A loop tyrosine, set between a glycine and a glutamate and flanked by acidic helical residues, was the landmark of the site studied on bacterial large ribosomal subunit protein uL22. The binder was an antibody Fv.

Target sequence: MEAVAVARYVRMSPRKLRLVADEIRGYEVAEALDILKYTNKRAIEPIYKLIRSASANAQVKSEAVDTAKMYIKKILVDEGPILKRFRPRARGRAARIRKRTSHVTVVISD

Starting Fv: VH: QVQLQESGAEVMKPGASVKISCKATGYPFKYYDIEWMKQRPGGGLEYIGEIKPENGKTYYNEKFKGKATFTADTSSNTAYMQLSSLTSEDSAVYYCARSKKTSNYWGQGTTLTVSS VL: DIELTQSPATLSVTPGDSVSLSCRASQSVGNIFHWYQQKSHEPPRLLIKYIELLSSGIPSRFSGSGSGTDFTLSINSVETEDFGMYFCGQAQSKPVTFGGGTKLEIK

The predicted pose of the binder on its target:
């Protein structure tokens, strides 16, 4: 039994998210959540929330499954679009701000 | 259930070599490190080192370089530690443990007795 | 190597007492610091992880605290099954190191 969750347009670079994903790939869900809770990186939050969503999806599929003992079968980080913004500046000039985005997919399995 | 099953107790002569096995079940073996620890009677725990089953990469505590050699077989989900050139100082209980940032499941221990 | 110094070496107590065990690191270990329990003829088991988080199945009478180099394991109202050895361990820096242990024994 598998469950999937996807987060699109995460405002975090793929490189930062991949570092976190690599730390938890293959781990039990409960252990992965513990690792993320006690790792001091900004990229934690999107992945933490995504794993909890996958756990909720697994629970919907099977009320008997112990999602804490499922493991992270796949965690994939894809590039999303680059967000471009203008910030007003003195004398009418605009400064451009570029923010990378990512799409993250988590698959958990028993 | 996560289980680590070690090989049975060994009685060995000085100068011999021994190979202790650690068979893992109940989890995806290749994603967790296998640590090895030594505990002498009444003593504390000493970390010998670890192996990453995914790629076979090892780390050895300096105290045990040349003494211990680790291997892992992902097809049988088994890690191995070989201890060479045994002396009475190697008499101890040896544990394997599943690890990455915590050592959260331990084998039952393998008692090694080295006597002439 | 990061040295962990546990004190006291032995605590003799009566069931129902509350106790604290100390572990001091020779340098900062961040939060990659854990407590293990070992009963006679058994392997160690993970008791508390990341300073303060109870491992699965561990009763709430156990708690952990501390930061940096000074850490404490507390047992509120010791029960008979709590007697045994307690080790601190760190994995912030390799080699992984353990404290010398505190023996909790019945008075």
């Amino acid at each position: 039994m598998e469950a999937v969750a996807v987060a699109r347009y995460v405002r975090m670079s793929p490189r930062k998210l991949r570092l976190v994903a690599d730390e938890i790939r293959g781990y039990e869900v409960a252990e992965a959540l513990d690792i993320l809770k006690y790792t001091n990186k900004r990229a934690i939050e999107p992945i933490y929330k995504l794993i909890r969503s996958a756990s909720a999806n697994a629970q919907v599929k099977s009320e008997a499954v112990d999602t804490a003992k499922m493991y992270i079968k796949k965690i994939l980080v894809d590039e999303g679009p680059i967000l471009k913004r203008f910030r007003p500046r003195a004398r009418g000039r605009a400064a451009r701000i570029r923010k990378r985005t990512s799409h993250v997919t988590v698959v958990i399995s028993d | 259930q996560v289980q680590l099953q070690e090989s049975g107790a060994e009685v060995m002569k000085p100068g011999a070599s021994v190979k202790i096995s650690c068979k893992a079940t109940g989890y995806p073996f290749k994603y967790y490190d296998i640590e090895w620890m030594k505990q002498r009677p009444g003593g504390g725990l000493e970390y010998i080192g670890e192996i990453k089953p995914e790629n076979g990469k090892t780390y050895y505590n300096e105290k045990f370089k040349g003494k211990a050699t680790f291997t892992a077989d992902t097809s049988s989900n088994t890690a191995y530690m070989q201890l060479s050139s045994l002396t009475s100082e190697d008499s101890a209980v040896y544990y394997c443990a599943r690890s990455k940032k915590t050592s959260n499941y331990w084998g039952q221990g393998t008692t090694l007795t080295v006597s002439s | 190597d990061i040295e962990l110094t546990q004190s006291p070496a032995t605590l003799s107590v009566t069931p129902g007492d509350s106790v604290s065990l100390s572990c001091r690191a020779s340098q900062s270990v961040g939060n990659i610091f854990h407590w293990y329990q070992q009963k006679s003829h058994e392997p160690p088991r993970l008791l508390i992880k990341y300073i303060e988080l109870l491992s699965s199945g561990i009763p709430s009478r156990f708690s952990g605290s501390g930061s940096g180099t000074d850490f404490t394991l507390s047992i509120n109202s010791v029960e008979t099954e709590d007697f045994g050895m307690y080790f601190c361990g760190q994995a912030q820096s390799k080699p992984v190191t353990f404290g010398g242990g505190t023996k909790l024994e019945i008075k």

Every structure was computed and every effect was judged by a predicted score for the interface, with nothing confirmed by experiment. Binder residues carry the prefix HC (heavy chain) or LC (light chain) and are numbered sequentially along each chain, not by an antibody scheme. Residues without a prefix belong to the target.

At the start, the HC covered that landmark, Tyr27, and engaged the nearby Glu23, Glu28 and Glu31, while the LC met Asp34 and Tyr38 on the adjoining helix. Each trial was compared with the parent, the best design up to that point.

Trial 1 combined HC S103P with LC N31S/I32Y/L54S. Of the old residues, only LC Asn31 in CDR-L1 had a steady contact, a hydrogen bond to the backbone of target Tyr38. The variant was inferior by the score and could not be placed reliably. A shorter serine may have missed that bond, or proline may have distorted CDR-H3, but the effects could not be separated.

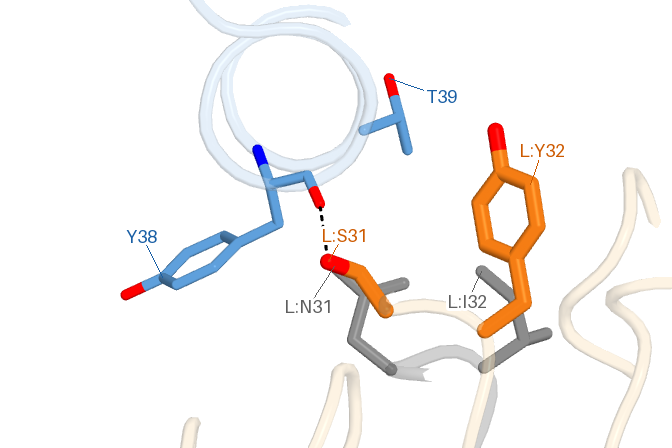
LC N31S/I32Y near target Tyr38 and Thr39, with old side chains in gray, new ones in orange and target residues in blue. Throughout, dashed lines are the polar contacts of just the one model drawn; the discussion ignores those that don't recur across predictions.

Trial 2 made a single substitution, LC Y50Q, at a CDR-L2 tyrosine that lay against target Asp34 and Tyr38. Predicted affinity decreased sharply, and no dependable binding geometry emerged. Glutamine can form hydrogen bonds but lacks a broad, rigid ring, which this face of the helix probably needed.

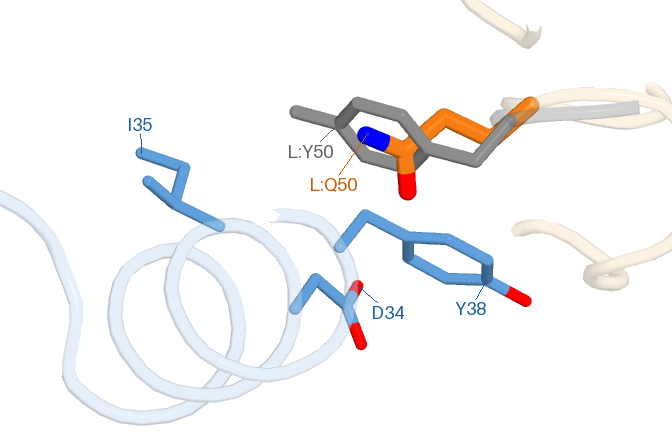
LC Y50Q beside target Asp34, Ile35 and Tyr38.

Trial 3 introduced HC Y32Q/K100V/T102K and LC N31L. HC Tyr32 in CDR-H1 had rested on Tyr27 and Glu31, hydrogen bonding to Glu31 and the Glu28 backbone. In CDR-H3, HC Lys100 had leaned on Tyr27 and HC Thr102 had grazed Glu31, while LC Asn31 held the Tyr38 backbone. The set was predicted to be neutral.

HC Gln32 kept contact with Tyr27 and bonded to the Gly26 backbone, which HC Pro28 now also touched, and HC Val100 had no steady partner. HC Lys102 formed a salt bridge and a backbone hydrogen bond with Glu23 and lay against Tyr27 and Ile35. LC Leu31 rested on Tyr38. The gains seem to have offset the losses.

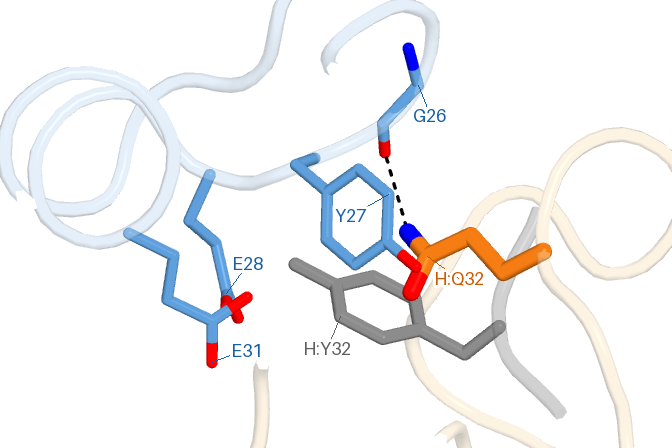
HC Y32Q with target Gly26, Tyr27, Glu28 and Glu31.

In trial 4, HC P28I/Y32D/S99L accompanied LC N31S. HC Pro28 and HC Ser99 had only brushed Gly26 and Tyr27, respectively, whereas HC Tyr32 and LC Asn31 made the hydrogen bonds described above. Computed binding went down steeply, leaving the pose uncertain. One plausible cause was the aspartate, which brought negative charge toward Glu28 and Glu31, although it was not tested alone.

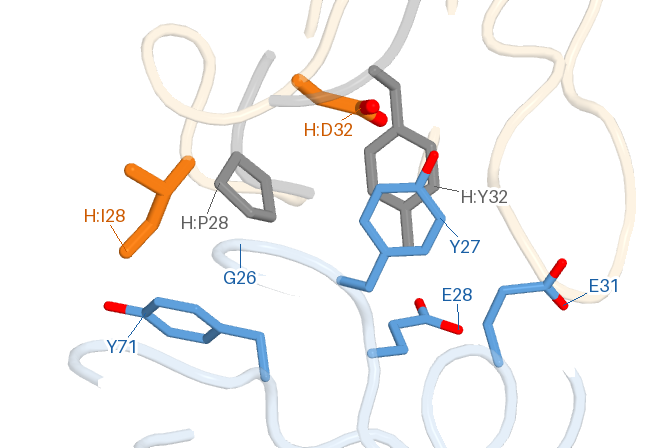
HC P28I/Y32D near target Gly26, Tyr27, Glu28, Glu31 and Tyr71.

Trial 5, HC Y32L/R98Y, replaced the same CDR-H1 tyrosine along with the CDR-H3 arginine that formed salt bridges to Glu28 and Glu31. Predicted affinity stayed about level. HC Leu32 only skimmed Gly26 and Tyr27, but HC Tyr98 lay against target Tyr27 and hydrogen bonded to Glu31. HC Tyr27 also met target Tyr71. The new tyrosine appeared to take over much of the old one's role from a different position.

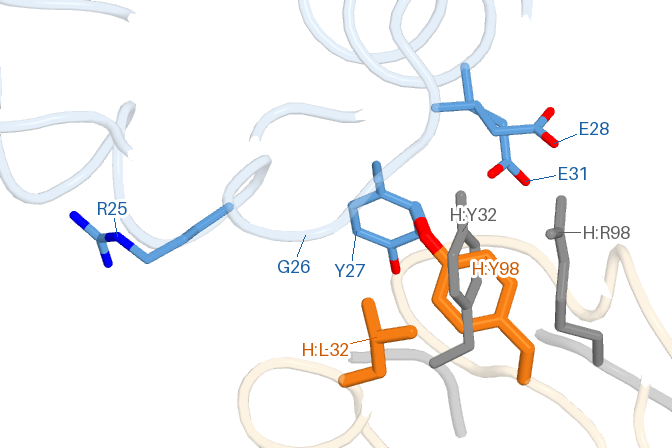
HC Y32L/R98Y with target Gly26, Tyr27, Glu28 and Glu31.

Trial 6 tested HC R98I alone, again replacing the partner of Glu28 and Glu31. The substitution was predicted to destabilize the complex, and its arrangement was left unresolved. Arginine and tyrosine can both donate a hydrogen bond to Glu31, whereas isoleucine cannot, which suggests that this position needed a long side chain with a polar tip.

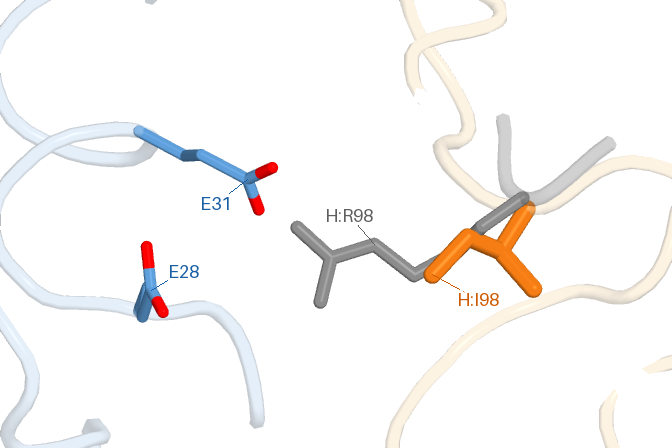
HC R98I beside target Glu28 and Glu31.

Trial 7 paired HC Y31D/K101I. HC Tyr31 in CDR-H1 had covered Gly26, and HC Lys101 in CDR-H3 had formed a salt bridge to Glu23 while lying along Ile35. The pair was predicted to be strongly deleterious, with no trustworthy model of the complex. Losing a polar partner for Glu23 and swapping a ring for an acid near an acidic surface could each have contributed.

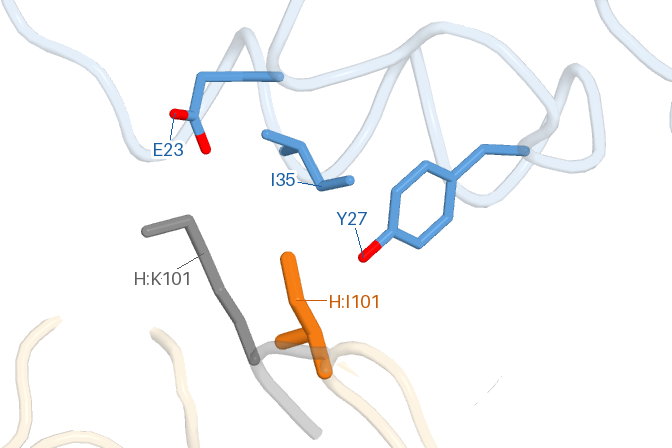
HC K101I near target Glu23, Tyr27 and Ile35.

Trial 8 exchanged the same lysine, the partner of Glu23 and Ile35, through HC K101Y. Computed binding went up, and the variant became the parent. The tyrosine hydrogen bonded to Glu23 and Lys41 and settled against Ile35 and Thr39, while HC Lys100 took up a salt bridge to Glu23. Elsewhere, HC Tyr27 reached target Tyr71, the HC Tyr31 backbone bonded to target Tyr27, and HC Arg98 lost its bridge to Glu28. The ring probably covered the helix better than lysine while its hydroxyl still served Glu23.

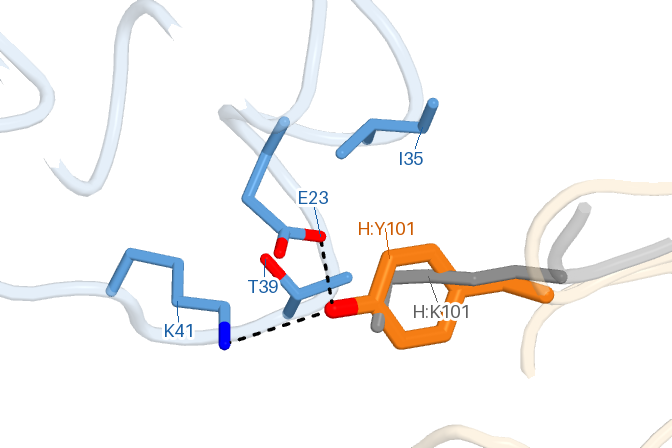
HC K101Y among target Glu23, Ile35, Thr39 and Lys41.

Trial 9 applied HC R98V/K100R. In the new parent, HC Arg98 bridged to Glu31, and HC Lys100 bridged to Glu23 while also touching Tyr27 and Ile35. The variant proved far inferior by the score and had no credible pose of its own. Valine, like isoleucine earlier, offered Glu31 no donor, though the bulkier arginine at HC position 100 may have shared the blame.

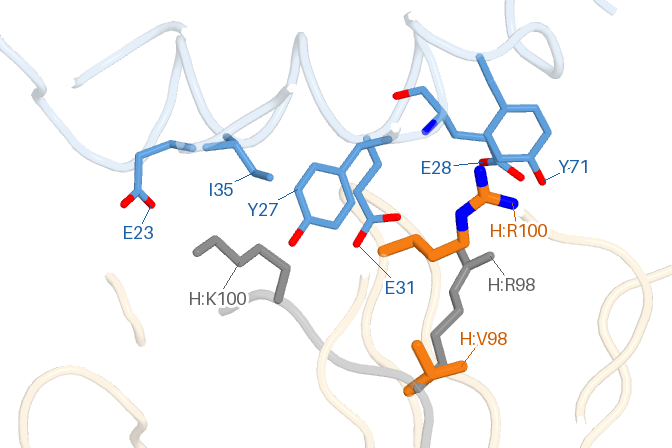
HC R98V/K100R laid onto the parent's pose, near target Glu23, Tyr27, Glu28, Glu31 and Ile35.

Trial 10 was LC V96I, at a CDR-L3 residue with no lasting target contact. Computed binding was essentially unchanged. The isoleucine also stayed clear of the target, so its extra methyl group presumably had little to act on.

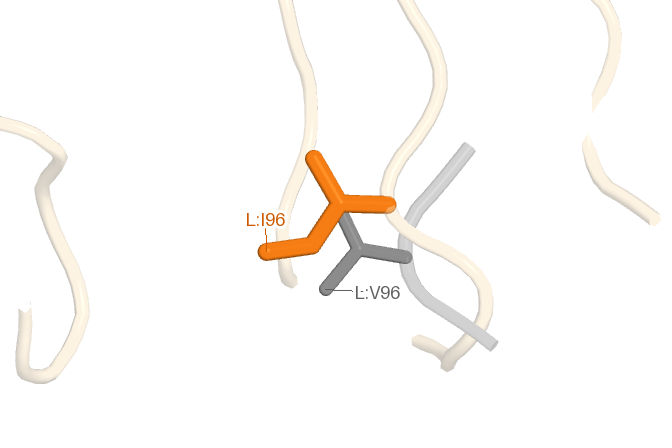
LC V96I, with no target residue close enough to be drawn.

Trial 11 made HC I34M in CDR-H1, where the isoleucine did not engage the target. This substitution was predicted to be neutral. Methionine made no steady contact either, consistent with a tolerated hydrophobic exchange outside the interface.

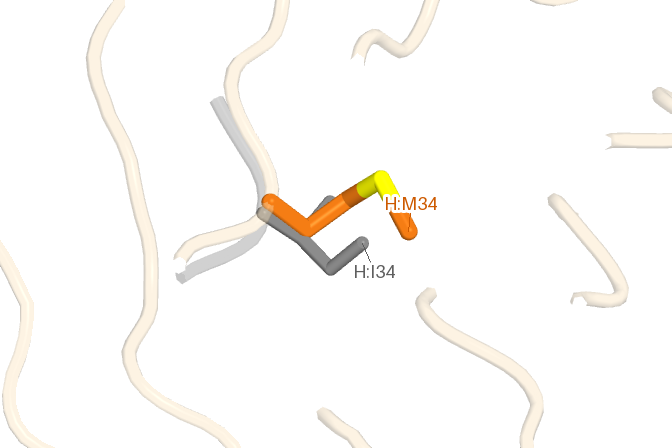
HC I34M, with no target residue within drawing range.

Trial 12 joined HC P28L to LC V96I. The CDR-H1 proline had rested on target Tyr71, and the valine had no partner. Predicted affinity increased, and both substitutions were carried forward. HC Leu28 spanned Gly26 and Tyr71, HC Arg98 regained its bridge to Glu28, and HC Tyr27 drew away from Tyr71. LC Ile96 remained out of contact and had been neutral alone, so the leucine was the likely source of the gain, perhaps because it covered more surface than proline.

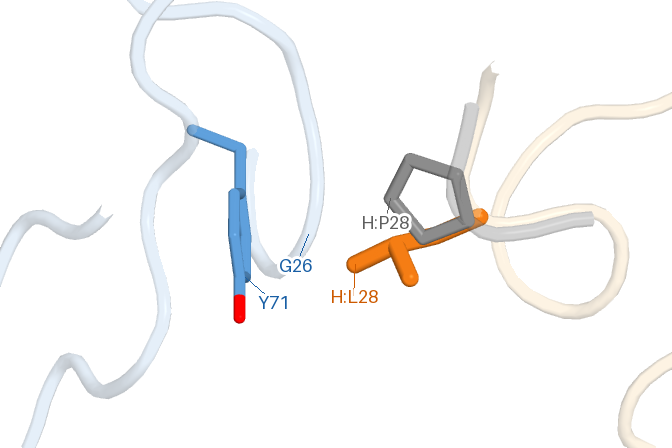
HC P28L against target Gly26 and Tyr71.

Trial 13 brought together HC D33H/S99G and LC I32L/Q92N. LC Ile32 had lain against Thr39 and HC Ser99 had grazed Tyr27, while HC Asp33 and LC Gln92 had no steady contacts. The combination was predicted to stabilize the complex and became the parent. LC Leu32 only brushed Thr39, the other new residues had no partners, and HC Lys100 left Tyr27. The contacts did not explain the gain. Removing an acid near an acidic target, or loosening CDR-H3 with glycine, might have helped.

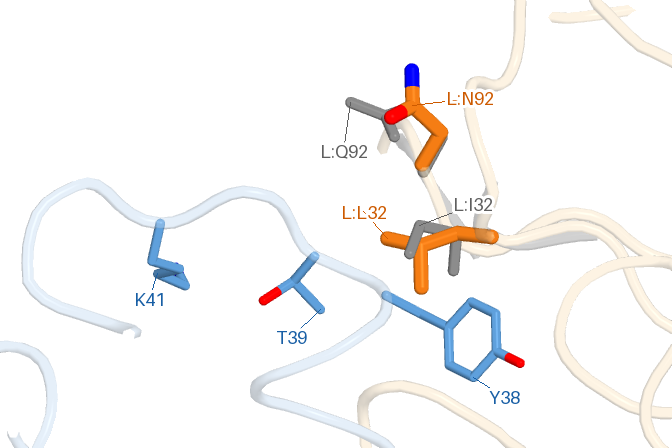
LC I32L/Q92N near target Tyr38, Thr39 and Lys41.

Trial 14 restored the starting residues with HC L28P/H33D. The leucine had touched Gly26 and Tyr71, and the histidine had made no steady contact. Computed binding went down. Proline kept Tyr71 but lost Gly26, and the aspartate had no partner. This agreed with the inferred value of leucine, although the returning negative charge could also have mattered.

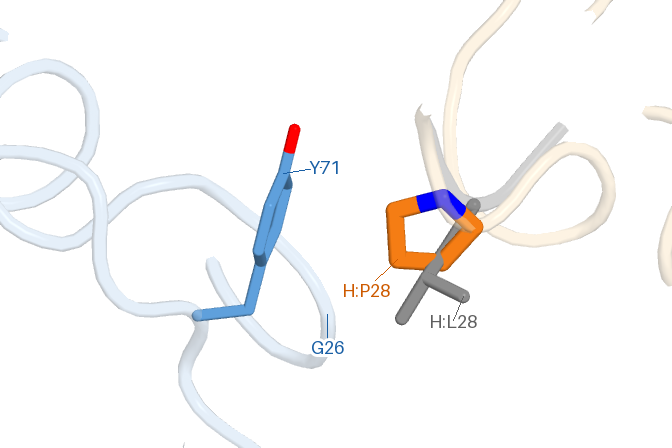
HC L28P beside target Gly26 and Tyr71.

Trial 15 combined HC Y31F with LC Y50R. The HC tyrosine had covered Arg25 and Gly26, and the LC tyrosine Asp34 and Tyr38. A large decrease in predicted affinity followed, and the complex could not be modelled with confidence. Arginine might in principle pair with Asp34, but the result echoed LC Y50Q and again suggested a need for the ring. An effect of the missing HC hydroxyl could not be excluded.

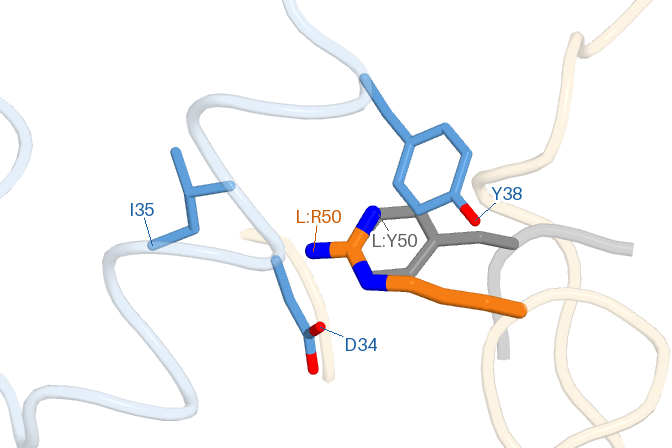
LC Y50R with target Asp34, Ile35 and Tyr38.

Trial 16 introduced HC Y101S and LC L53I. HC Tyr101 had bonded to Glu23 and covered Ile35 and Thr39, while LC Leu53 in CDR-L2 by now only skimmed Asp34 and Tyr38. The pair was predicted to be deleterious. HC Ser101 merely grazed Ile35, as LC Ile53 did Tyr38. HC Lys100 moved against Glu23 and Tyr27, and LC Asn31 lost its bond to the Tyr38 backbone. Serine kept a hydroxyl but was probably too short to reach Glu23 or cover the helix.

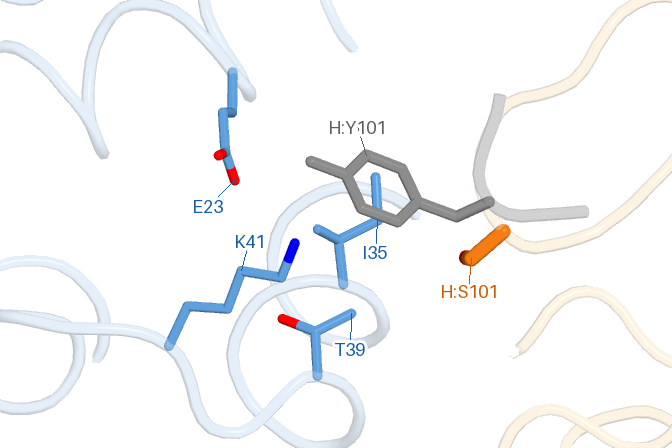
HC Y101S near target Glu23, Ile35, Thr39 and Lys41.

Trial 17 made HC Y31R/Y32F/K100E with LC L32E. HC Tyr31 had covered Arg25 and Gly26, and HC Tyr32 had rested on Tyr27 and bonded to Glu31 and the Glu28 backbone. HC Lys100 had bridged to Glu23, and LC Leu32 had brushed Thr39. Computed binding fell heavily, with no reliable pose. The set removed a hydrogen-bonding hydroxyl and brought like charges toward both Glu23 and Arg25, any of which might have been responsible.

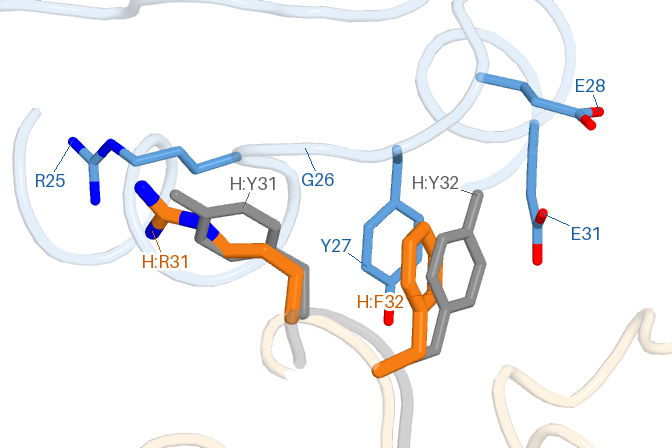
HC Y31R/Y32F laid onto the parent's pose, near target Arg25, Gly26, Tyr27, Glu28 and Glu31.

The best design overall came from trial 13 and carried HC P28L/D33H/S99G/K101Y and LC I32L/Q92N/V96I. It was far superior to the start by the score, and its interface was predicted with confidence.

Final Fv: VH: QVQLQESGAEVMKPGASVKISCKATGYLFKYYHIEWMKQRPGGGLEYIGEIKPENGKTYYNEKFKGKATFTADTSSNTAYMQLSSLTSEDSAVYYCARGKYTSNYWGQGTTLTVSS VL: DIELTQSPATLSVTPGDSVSLSCRASQSVGNLFHWYQQKSHEPPRLLIKYIELLSSGIPSRFSGSGSGTDFTLSINSVETEDFGMYFCGQANSKPITFGGGTKLEIK

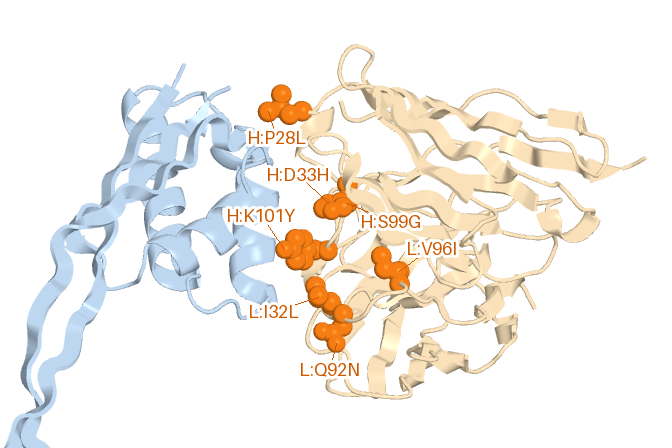
The whole final complex, with the target in pale blue, the binder in pale orange and side chains that differ from the start as orange spheres.

Taken together, the predictions favored aromatic packing combined with donors for the target's acids. The clearest preferences were tyrosine at LC 50, against Asp34 and Tyr38, and tyrosine at HC 101, covering Ile35 and Thr39 while bonding to Glu23. Glu31 was best served by a long donor at HC 98, supported by HC Tyr32 and HC Asn104, although a tyrosine at HC 98 could apparently stand in for the arginine and HC Tyr32 together. Leucine at HC 28 suited the Gly26 and Tyr71 edge, next to HC Tyr31 over Arg25 and Gly26. HC Lys100 paired with Glu23, framework LC Lys49 paired with Asp34, and LC Asn31 held the Tyr38 backbone.

The predictions disfavored aliphatic residues at HC 98 and loss of the ring at LC 50. On evidence from combined substitutions only, they also argued against a short or purely nonpolar side chain at HC 101 and against new acids in the loops facing this acidic site.